How does an antibody grip a surface made largely of small side chains and exposed backbone? This site on a thioredoxin family protein from Sphingomonas offers stretches rich in serine and alanine, along with a few leucines, a tryptophan and several arginines. A binder has to accommodate greasy, polar and charged groups side by side.

The target sequence: MVLLSATSAAGEPPAYPTRTVLLFVAGWCAPCRAELQQLPQITAAARPYRVLVVPVDSGRRVEQMLAGVPAVQRWRPQGEGWTRVQADLLSATAGLPYSVALGADGRPCASSRRGLDPARAADLVSRCEASL

The starting binder, an antibody Fv: VH: QVQLVQSGAEVKKPGASVKVSCKASGYTFLSWAINWVRQAPGQGLEWMGEIILDIGETYYDEKFQGRVTMTRDTSISTAYMELSRLRSDDTAVYYCARFIFIGDIGRDYWGQGTTVTVSS VL: DIQMTQSPSFLSASVGDRVTITCRASQSIHEQLAWYQQKPEKAPKRLIYKASNLESGVPSRFSGSGSGTEFTLTISSLQPEDFATYYCQQTATSPLTFGQGTKLEIK

The two are predicted to dock like this:
């Protein structure tokens, strides 16, 4: 698992992975399970953006959800990294399901409060590219 | 610190529209969603929807779909809720609120409320 | 949509009493439930999140419990400032529906 650190500079340096879709999940989130069942198709539809699955809680329920997610697609920020993700990204929504596209600058450019499927993942990436 | 200040009371006739504003200060406006909740006289709280302020994406309760529009003007840190085709049962206090249920990153903050009265 | 049902709708009690308010969800929401207090002509204020976690600054006489579909808010020793209306809210799935409220009045 790789944690990307933000840098402080003029021009708003990248805080997070570039050209990436973050898919937030929780053990209490039933629609998130449906998203993960389609993760290979969502990942393909999101290209050239990568897809990372980010658990927002802990415990047996969320770990069972993650069991089928490839390790390279799991992102679990820790400590100060988790504090930043909460403040920067999760504060933008009242709940789940939630996914956010991060553009070439590593900043949010599009999001979805609906559960992703391949079509919605492609749309999310398209909206991000149009906003750049 | 954090403040949500709403526009003043409105009196409207049936069929009209109302647009309530919610100006935020004391925090980075774009980092937070704004939720709209209403309360008819003597009644309970009713969640209407939310707007993700950074990108303008909205999610409305099905009851209001087609009549409500939530927007924002990022240059003045202000969110708006517009309700059209008003009926007498739309008479209520309308609140904007910031509340988050993912993680433990903050407490709720509410505007003071805006009374909208719909009468002939 | 998830329906939230509170009981009782009205509760009359004396200072010092222990009071319990219940909230039932139409389907499991796990621990995703919040409790709010609202005084007349004021906006609501969150007391409890995730069913049992007390918000900062809320007196310890308030407590919450439950999971799944059944939840309770307890005030262990009622104080004069606790006369208000209390709402539960499910926080699992939008729309983030509220219960109808419980008005707590002085006896």
């Amino acid at each position: 698992m790789v944690l990307l650190s933000a840098t402080s500079a003029a021009g708003e340096p990248p805080a997070y992975p570039t050209r990436t879709v973050l898919l937030f999940v929780a053990g209490w989130c039933a629609p998130c399970r449906a998203e993960l069942q389609q993760l290979p198709q969502i990942t393909a539809a999101a290209r050239p953006y990568r897809v990372l699955v980010v658990p927002v809680d802990s415990g047996r329920r969320v770990e069972q959800m993650l069991a089928g997610v490839p390790a390279v697609q799991r992102w679990r920020p820790q400590g100060e990294g988790w504090t930043r993700v909460q403040a920067d990204l999760l504060s933008a929504t009242a709940g789940l399901p939630y996914s956010v596209a991060l553009g070439a600058d590593g900043r949010p450019c599009a999001s979805s409060r609906r559960g992703l499927d391949p079509a919605r993942a492609a749309d999310l990436v398209s909206r991000c590219e149009a906003s750049l | 610190q954090v403040q949500l200040v709403q526009s003043g009371a409105e009196v409207k006739k049936p069929g009209a529209s109302v647009k309530v504003s919610c100006k935020a200060s004391g925090y980075t406006f774009l980092s937070w969603a704004i939720n709209w909740v209403r309360q008819a006289p003597g009644q309970g709280l009713e969640w209407m929807g939310e707007i993700i302020l950074d990108i303008g994406e909205t999610y409305y309760d099905e009851k209001f779909q087609g009549r409500v529009t939530m927007t924002r003007d990022t240059s003045i840190s202000t969110a708006y809720m517009e309700l059209s085709r008003l009926r007498s049962d739309d008479t209520a206090v309308y609140y904007c609120a910031r509340f988050i249920f993912i993680g433990d990153i903050g407490r709720d903050y509410w505007g003071q409320g805006t009374t909208v009265t719909v009468s002939s | 949509d998830i329906q939230m049902t509170q009981s009782p709708s009205f509760l009359s009690a004396s200072v010092g009493d222990r009071v319990t308010i219940t909230c039932r969800a139409s389907q499991s929401i796990h621990e995703q439930l919040a409790w709010y207090q609202q005084k007349p002509e004021k906006a609501p204020k969150r007391l409890i999140y995730k069913a049992s976690n007390l918000e900062s600054g809320v007196p310890s006489r308030f407590s919450g419990s439950g999971s799944g579909t059944e939840f309770t808010l307890t005030i262990s020793s009622l104080q004069p400032e606790d006369f208000a209306t209390y709402y539960c809210q499910q926080t699992a799935t939008s729309p983030l529906t509220f219960g109808q409220g419980t008005k707590l009045e002085i006896k």

Every structure and outcome here reflects a prediction model's view of the interface, and none is a lab measurement. Numbering runs sequentially along each chain, without an antibody scheme. Binder residues are marked heavy-chain or light-chain, and all others belong to the target.

Round one puts phenylalanine in place of heavy-chain Ile55, in CDR-H2. Against the starting design, the prediction is better. Isoleucine lies along the target strand at Cys109, Ala110 and Ser111, and phenylalanine covers the same stretch while also reaching Pro108. Nearby, heavy-chain Glu57 picks up Ser112 and heavy-chain Ile52 leaves Ala92. A broad ring plausibly suits this run of small residues. This variant becomes the running best.

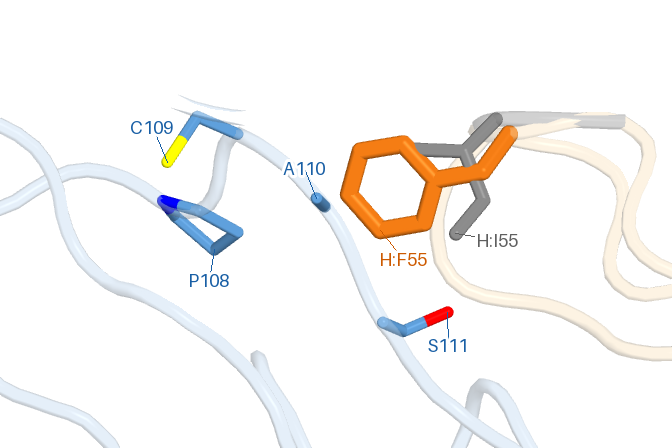
Heavy-chain Ile55 (gray) and its replacement phenylalanine (orange), with target Pro108, Cys109, Ala110 and Ser111 in blue. Each close-up shows one of several predicted models, with close polar atoms joined by dashes; the text counts only contacts that most of the models share.

Round two tries aspartate in place of light-chain Ser94, in CDR-L3. This variant is predicted to bind about as well as the running best. Serine's hydrogen bond to Arg113 becomes a salt bridge, while heavy-chain Tyr59 loses touch with Arg114. The cost of stripping water from a new charge may cancel its attraction. Serine stays.

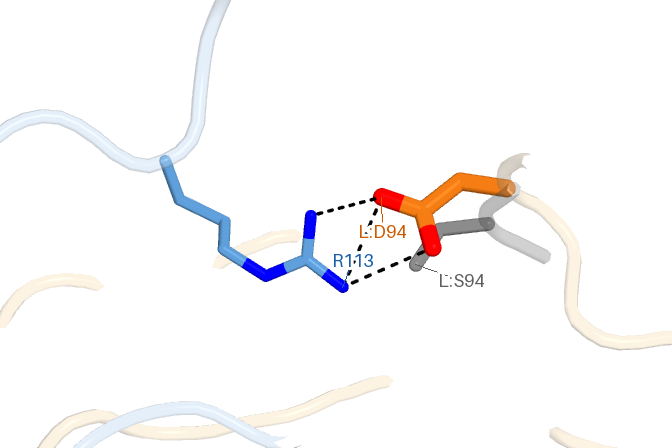
Aspartate in place of light-chain Ser94, with target Arg113.

Round three puts tyrosine in place of heavy-chain Ile105, in CDR-H3. The binder bearing it is expected to engage the target about as tightly as the running best does. Isoleucine rests against the helical residues Gln86, Leu90 and Ser91, whereas tyrosine finds no lasting partner. That suggests these particular contacts contribute little. Isoleucine is retained.

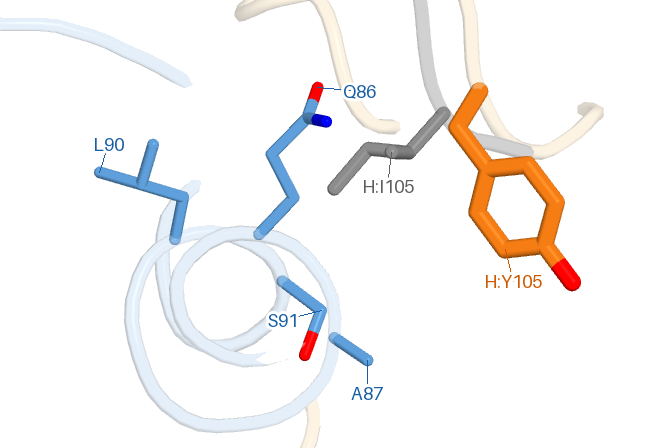
Tyrosine in place of heavy-chain Ile105, with target Gln86, Ala87, Leu90 and Ser91.

In round four, aspartate takes the place of light-chain Glu31, in CDR-L1. Against the running best, the computed result is worse. Glutamate forms a salt bridge with Arg61, and aspartate, with the same charge but one carbon fewer, apparently cannot reach. Heavy-chain Ile100 also loses Ser91. New contacts from heavy-chain Ile52 to target Ala92, and from light-chain Ala92 to Trp28, do not seem to compensate, and glutamate stays.

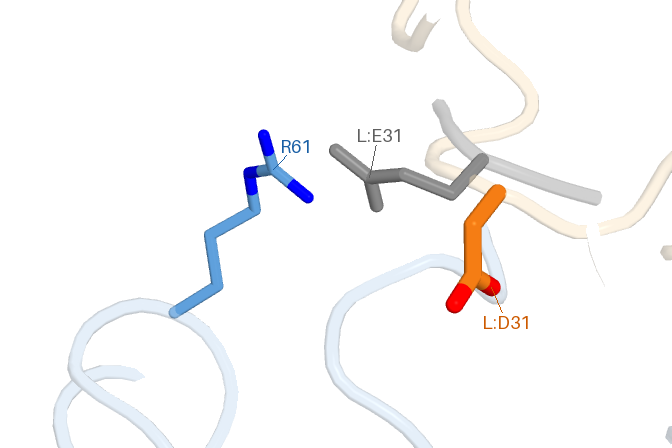
Aspartate in place of light-chain Glu31, with target Arg61.

Round five tries tyrosine in place of heavy-chain Trp32, in CDR-H1. As a variant of the running best, it is a stronger predicted binder. Tryptophan only grazes Ser91 and Ala92, while tyrosine settles against Ser91. The smaller ring probably fits more easily beside the end of the target helix. Tyrosine is carried forward.

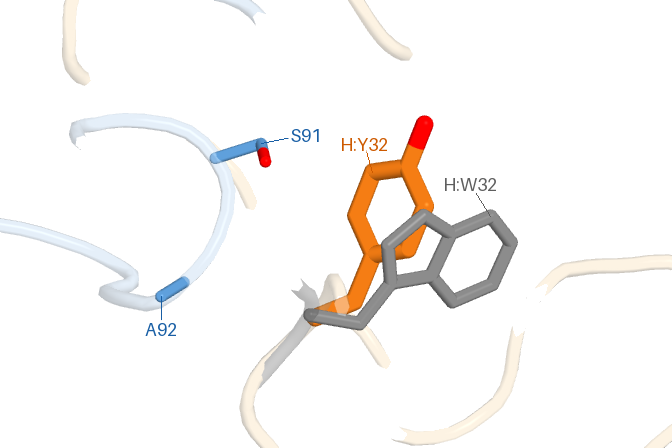
Tyrosine in place of heavy-chain Trp32, with target Ser91 and Ala92.

Round six puts tryptophan in place of heavy-chain Phe101, in CDR-H3. The resulting binder is modelled as holding the target less tightly than the running best does. Phenylalanine sits against Ala94, and their backbones share a hydrogen bond. Tryptophan gives up that bond, spreads across Trp28 and the loop from Thr93 to Leu96, and hydrogen-bonds to the backbone of Leu90 and Thr93.

Meanwhile, heavy-chain Ile102 trades Gly95 and Leu96 for Gln86, and light-chain Glu31 loses its salt bridge to Arg61. The bigger ring seems to win its contacts by disturbing more useful ones, so phenylalanine remains.

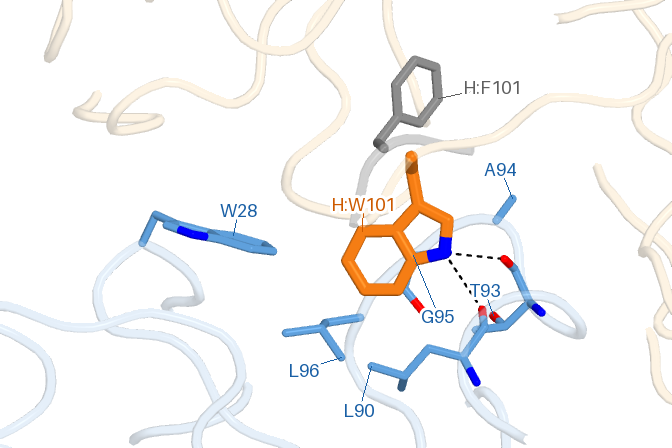
Tryptophan in place of heavy-chain Phe101, with target Trp28, Leu90 and Thr93 through Leu96.

Round seven tries isoleucine in place of heavy-chain Phe55, the starting residue at this CDR-H2 position. Compared with the running best, the prediction is worse. Isoleucine keeps Ala110 and Ser111 but lets go of Pro108 and Cys109, and light-chain Thr93 parts from Pro31. This agrees with round one, pointing again to the value of covering the strand out to the proline. Phenylalanine stays.

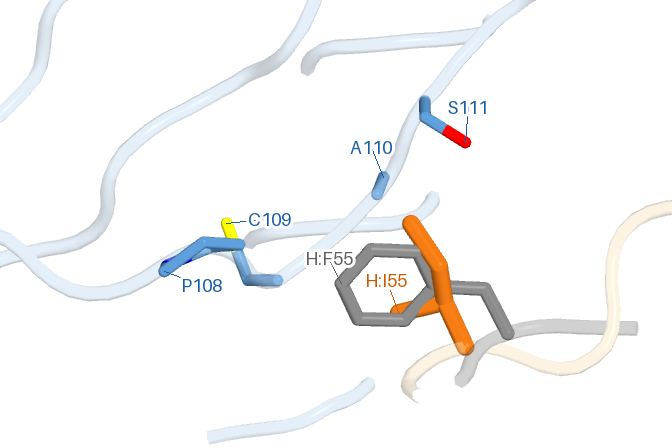
Isoleucine in place of heavy-chain Phe55, with target Pro108 through Ser111.

Round eight puts serine in place of heavy-chain Ala33, in CDR-H1. This variant is computed to be a stronger binder than the running best. Both residues make the same backbone-to-backbone hydrogen bond with target Ala92, so the contacts do not explain the gain. Serine joins the running best.

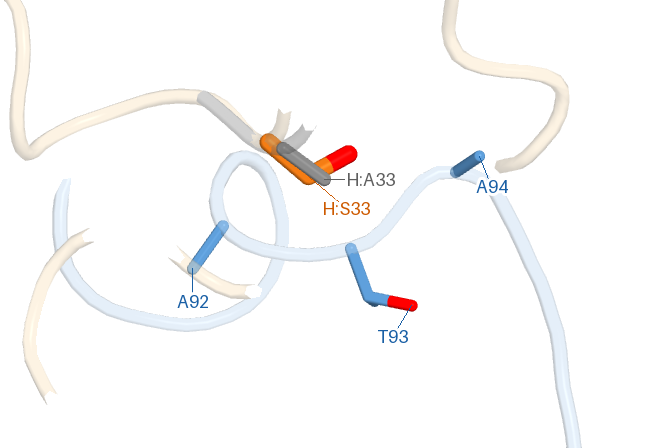
Serine in place of heavy-chain Ala33, with target Ala92, Thr93 and Ala94.

In round nine, leucine takes the place of heavy-chain Ile102, in CDR-H3. The binder bearing it is predicted to engage the target less tightly than the running best does. Isoleucine nestles into a hydrophobic patch formed by Val56, Leu90, Gly95 and Leu96, of which leucine keeps only Leu90. Heavy-chain Phe101 gains Trp28, Thr93 and Gly95 but loses its backbone bond to Ala94, and heavy-chain Ile100 comes off Ser91. Because leucine and isoleucine are isomers that branch at different carbons, shape is the likely cause. The change is dropped.

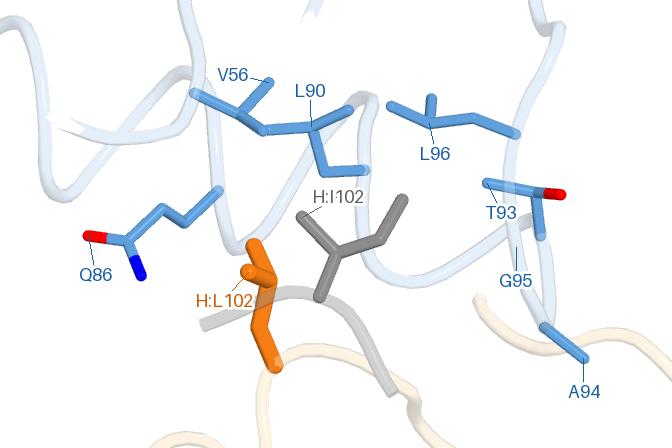
Leucine in place of heavy-chain Ile102, with target Val56, Gln86, Leu90 and Thr93 through Leu96.

Round ten tries alanine in place of heavy-chain Ile100, in the same loop. Against the running best, the modelled outcome is worse. Isoleucine touches Ser91 and Ala94, while alanine's methyl group makes no consistent contact. Heavy-chain Phe101 gains Leu90, Thr93 and Gly95 but again loses its backbone bond to Ala94, and heavy-chain Ile102 slips off Leu96. Heavy-chain Ile100 may therefore help brace the loop, and it is kept.

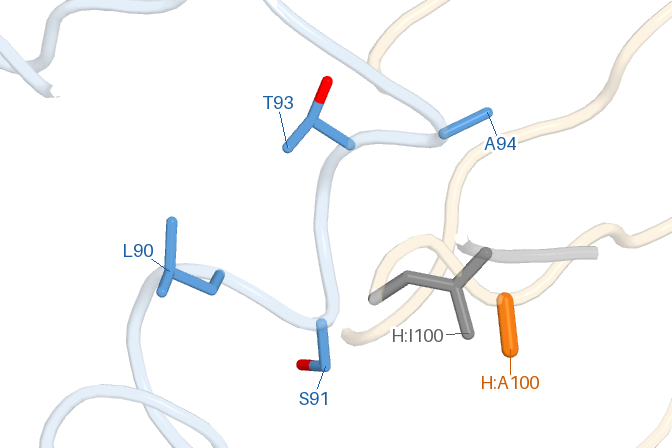
Alanine in place of heavy-chain Ile100, with target Leu90, Ser91, Thr93 and Ala94.

Round eleven puts histidine in place of heavy-chain Tyr32, in CDR-H1. As a variant of the running best, it is a weaker predicted binder. Where tyrosine leans on Ser91, histidine merely brushes Ser91 and Ala92, much as tryptophan does. With both a larger and a smaller ring faring worse, this spot appears to favor tyrosine's particular length and shape. Tyrosine stays.

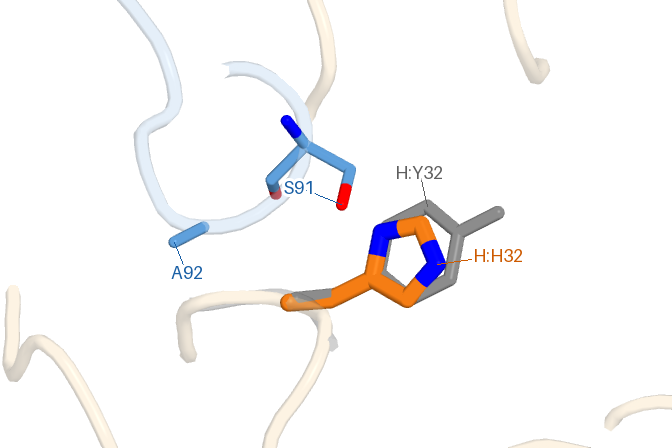
Histidine in place of heavy-chain Tyr32, with target Ser91 and Ala92.

Round twelve tries threonine in place of heavy-chain Ile102, in CDR-H3. This binder is expected to grip the target less tightly than the running best does. Threonine keeps none of isoleucine's contacts with Val56, Leu90, Gly95 and Leu96. Its neighbors respond as they do to leucine, including the loss of the backbone bond between heavy-chain Phe101 and target Ala94. Threonine branches where isoleucine does but is shorter and polar, so the patch seems to need hydrophobic bulk as well as that branching. Isoleucine remains.

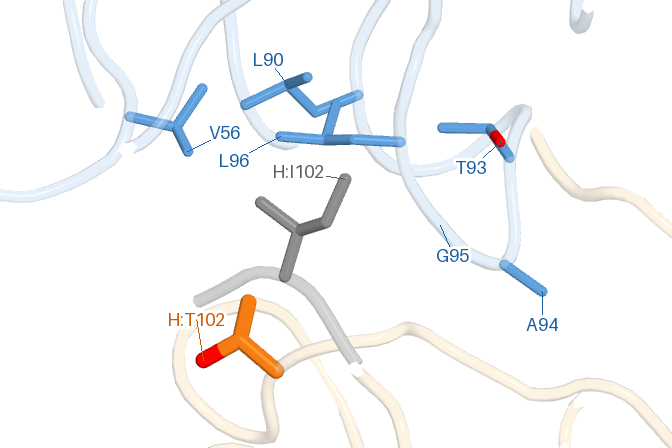
Threonine in place of heavy-chain Ile102, with target Val56, Leu90 and Thr93 through Leu96.

In round thirteen, glutamine takes the place of heavy-chain Asp54, in CDR-H2. Set against the running best, the prediction is better. Aspartate has no stable partner, and glutamine only skims Pro108. Elsewhere, heavy-chain Tyr59 gains a hydrogen bond to the backbone of Arg113, while heavy-chain Ser33 loses its backbone bond to Ala92, heavy-chain Glu57 leaves Ser112, and light-chain Thr93 leaves Pro31. Removing an unpaired charge may let the loop settle differently, though this mixed picture offers no clear cause. Glutamine is carried forward.

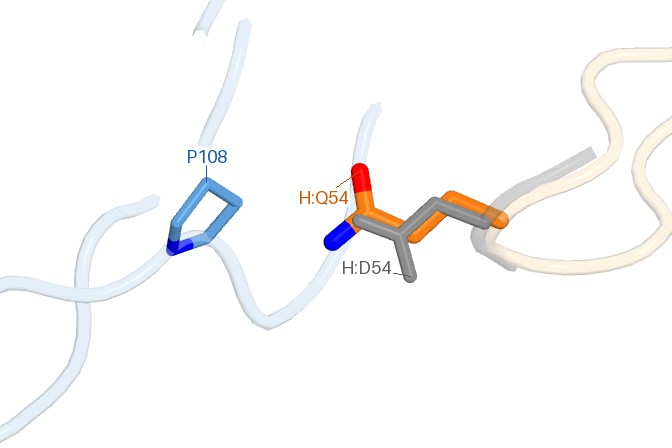
Glutamine in place of heavy-chain Asp54, with target Pro108.

Round fourteen puts aspartate in place of heavy-chain Glu57, also in CDR-H2. This variant is predicted to be about as effective a binder as the running best. Glutamate lies against Ser111, hydrogen-bonds to its side chain and backbone, and forms a salt bridge with Arg127. Aspartate keeps only the salt bridge, which suggests that the charge pairing matters more here than the serine contacts. Glutamate stays.

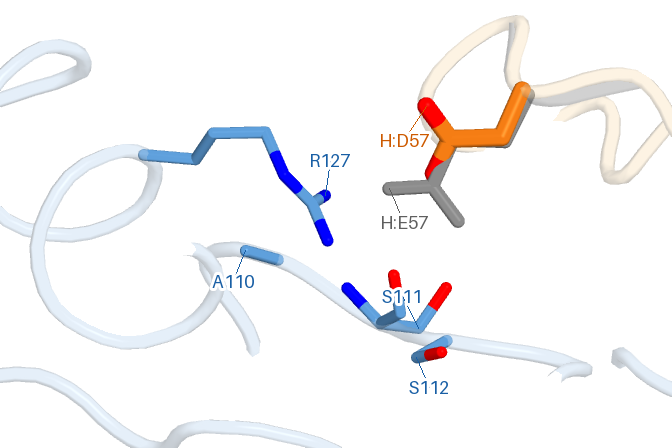
Aspartate in place of heavy-chain Glu57, with target Ala110, Ser111, Ser112 and Arg127.

The overall best is the design from round thirteen, which differs from the start by heavy-chain Tyr32, Ser33, Gln54 and Phe55. It is predicted to be far better than the starting binder, and its interface is modelled with confidence.

Its sequence: VH: QVQLVQSGAEVKKPGASVKVSCKASGYTFLSYSINWVRQAPGQGLEWMGEIILQFGETYYDEKFQGRVTMTRDTSISTAYMELSRLRSDDTAVYYCARFIFIGDIGRDYWGQGTTVTVSS VL: DIQMTQSPSFLSASVGDRVTITCRASQSIHEQLAWYQQKPEKAPKRLIYKASNLESGVPSRFSGSGSGTEFTLTISSLQPEDFATYYCQQTATSPLTFGQGTKLEIK

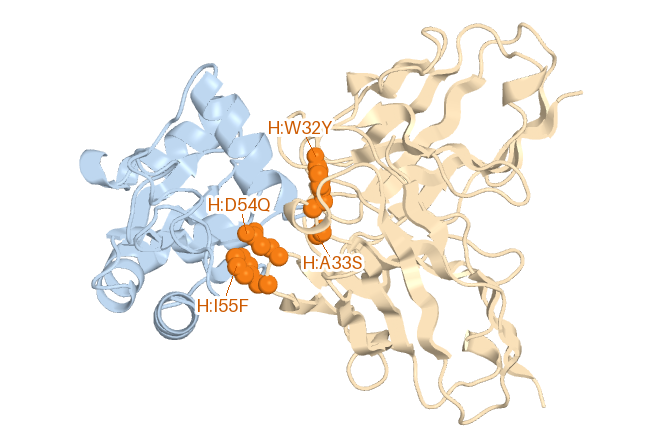
The whole final complex, with the target in pale blue, the binder in pale orange and the side chains that differ from the start as orange spheres.

What the predictions favor for this target is a close fit around the stretch from Leu90 to Leu96. They prefer isoleucine at heavy-chain 102 to fill the hydrophobic patch, phenylalanine at heavy-chain 101 with its backbone paired to Ala94, and the bulk of isoleucine at heavy-chain 100. Tyrosine suits heavy-chain 32 beside Ser91, and phenylalanine suits heavy-chain 55 over Pro108 and the adjoining strand. Serine at heavy-chain 33 and glutamine at heavy-chain 54 are also favored, for less evident reasons.

Around that core, the modelled interface meets arginines with acids: heavy-chain Glu50, never varied here, pairs with Arg113, and either acid at heavy-chain 57 pairs with Arg127. Light-chain 31 does better with the longer glutamate, although its bridge to Arg61 is not a steady feature of the final model, where light-chain His30 contacts that arginine. Heavy-chain 105 and light-chain 94 tolerate the alternatives tried. The predictions argue against tryptophan or histidine at heavy-chain 32, isoleucine at heavy-chain 55, and resizing or reshaping heavy-chain 100 to 102, even when the new side chain touches more of the target.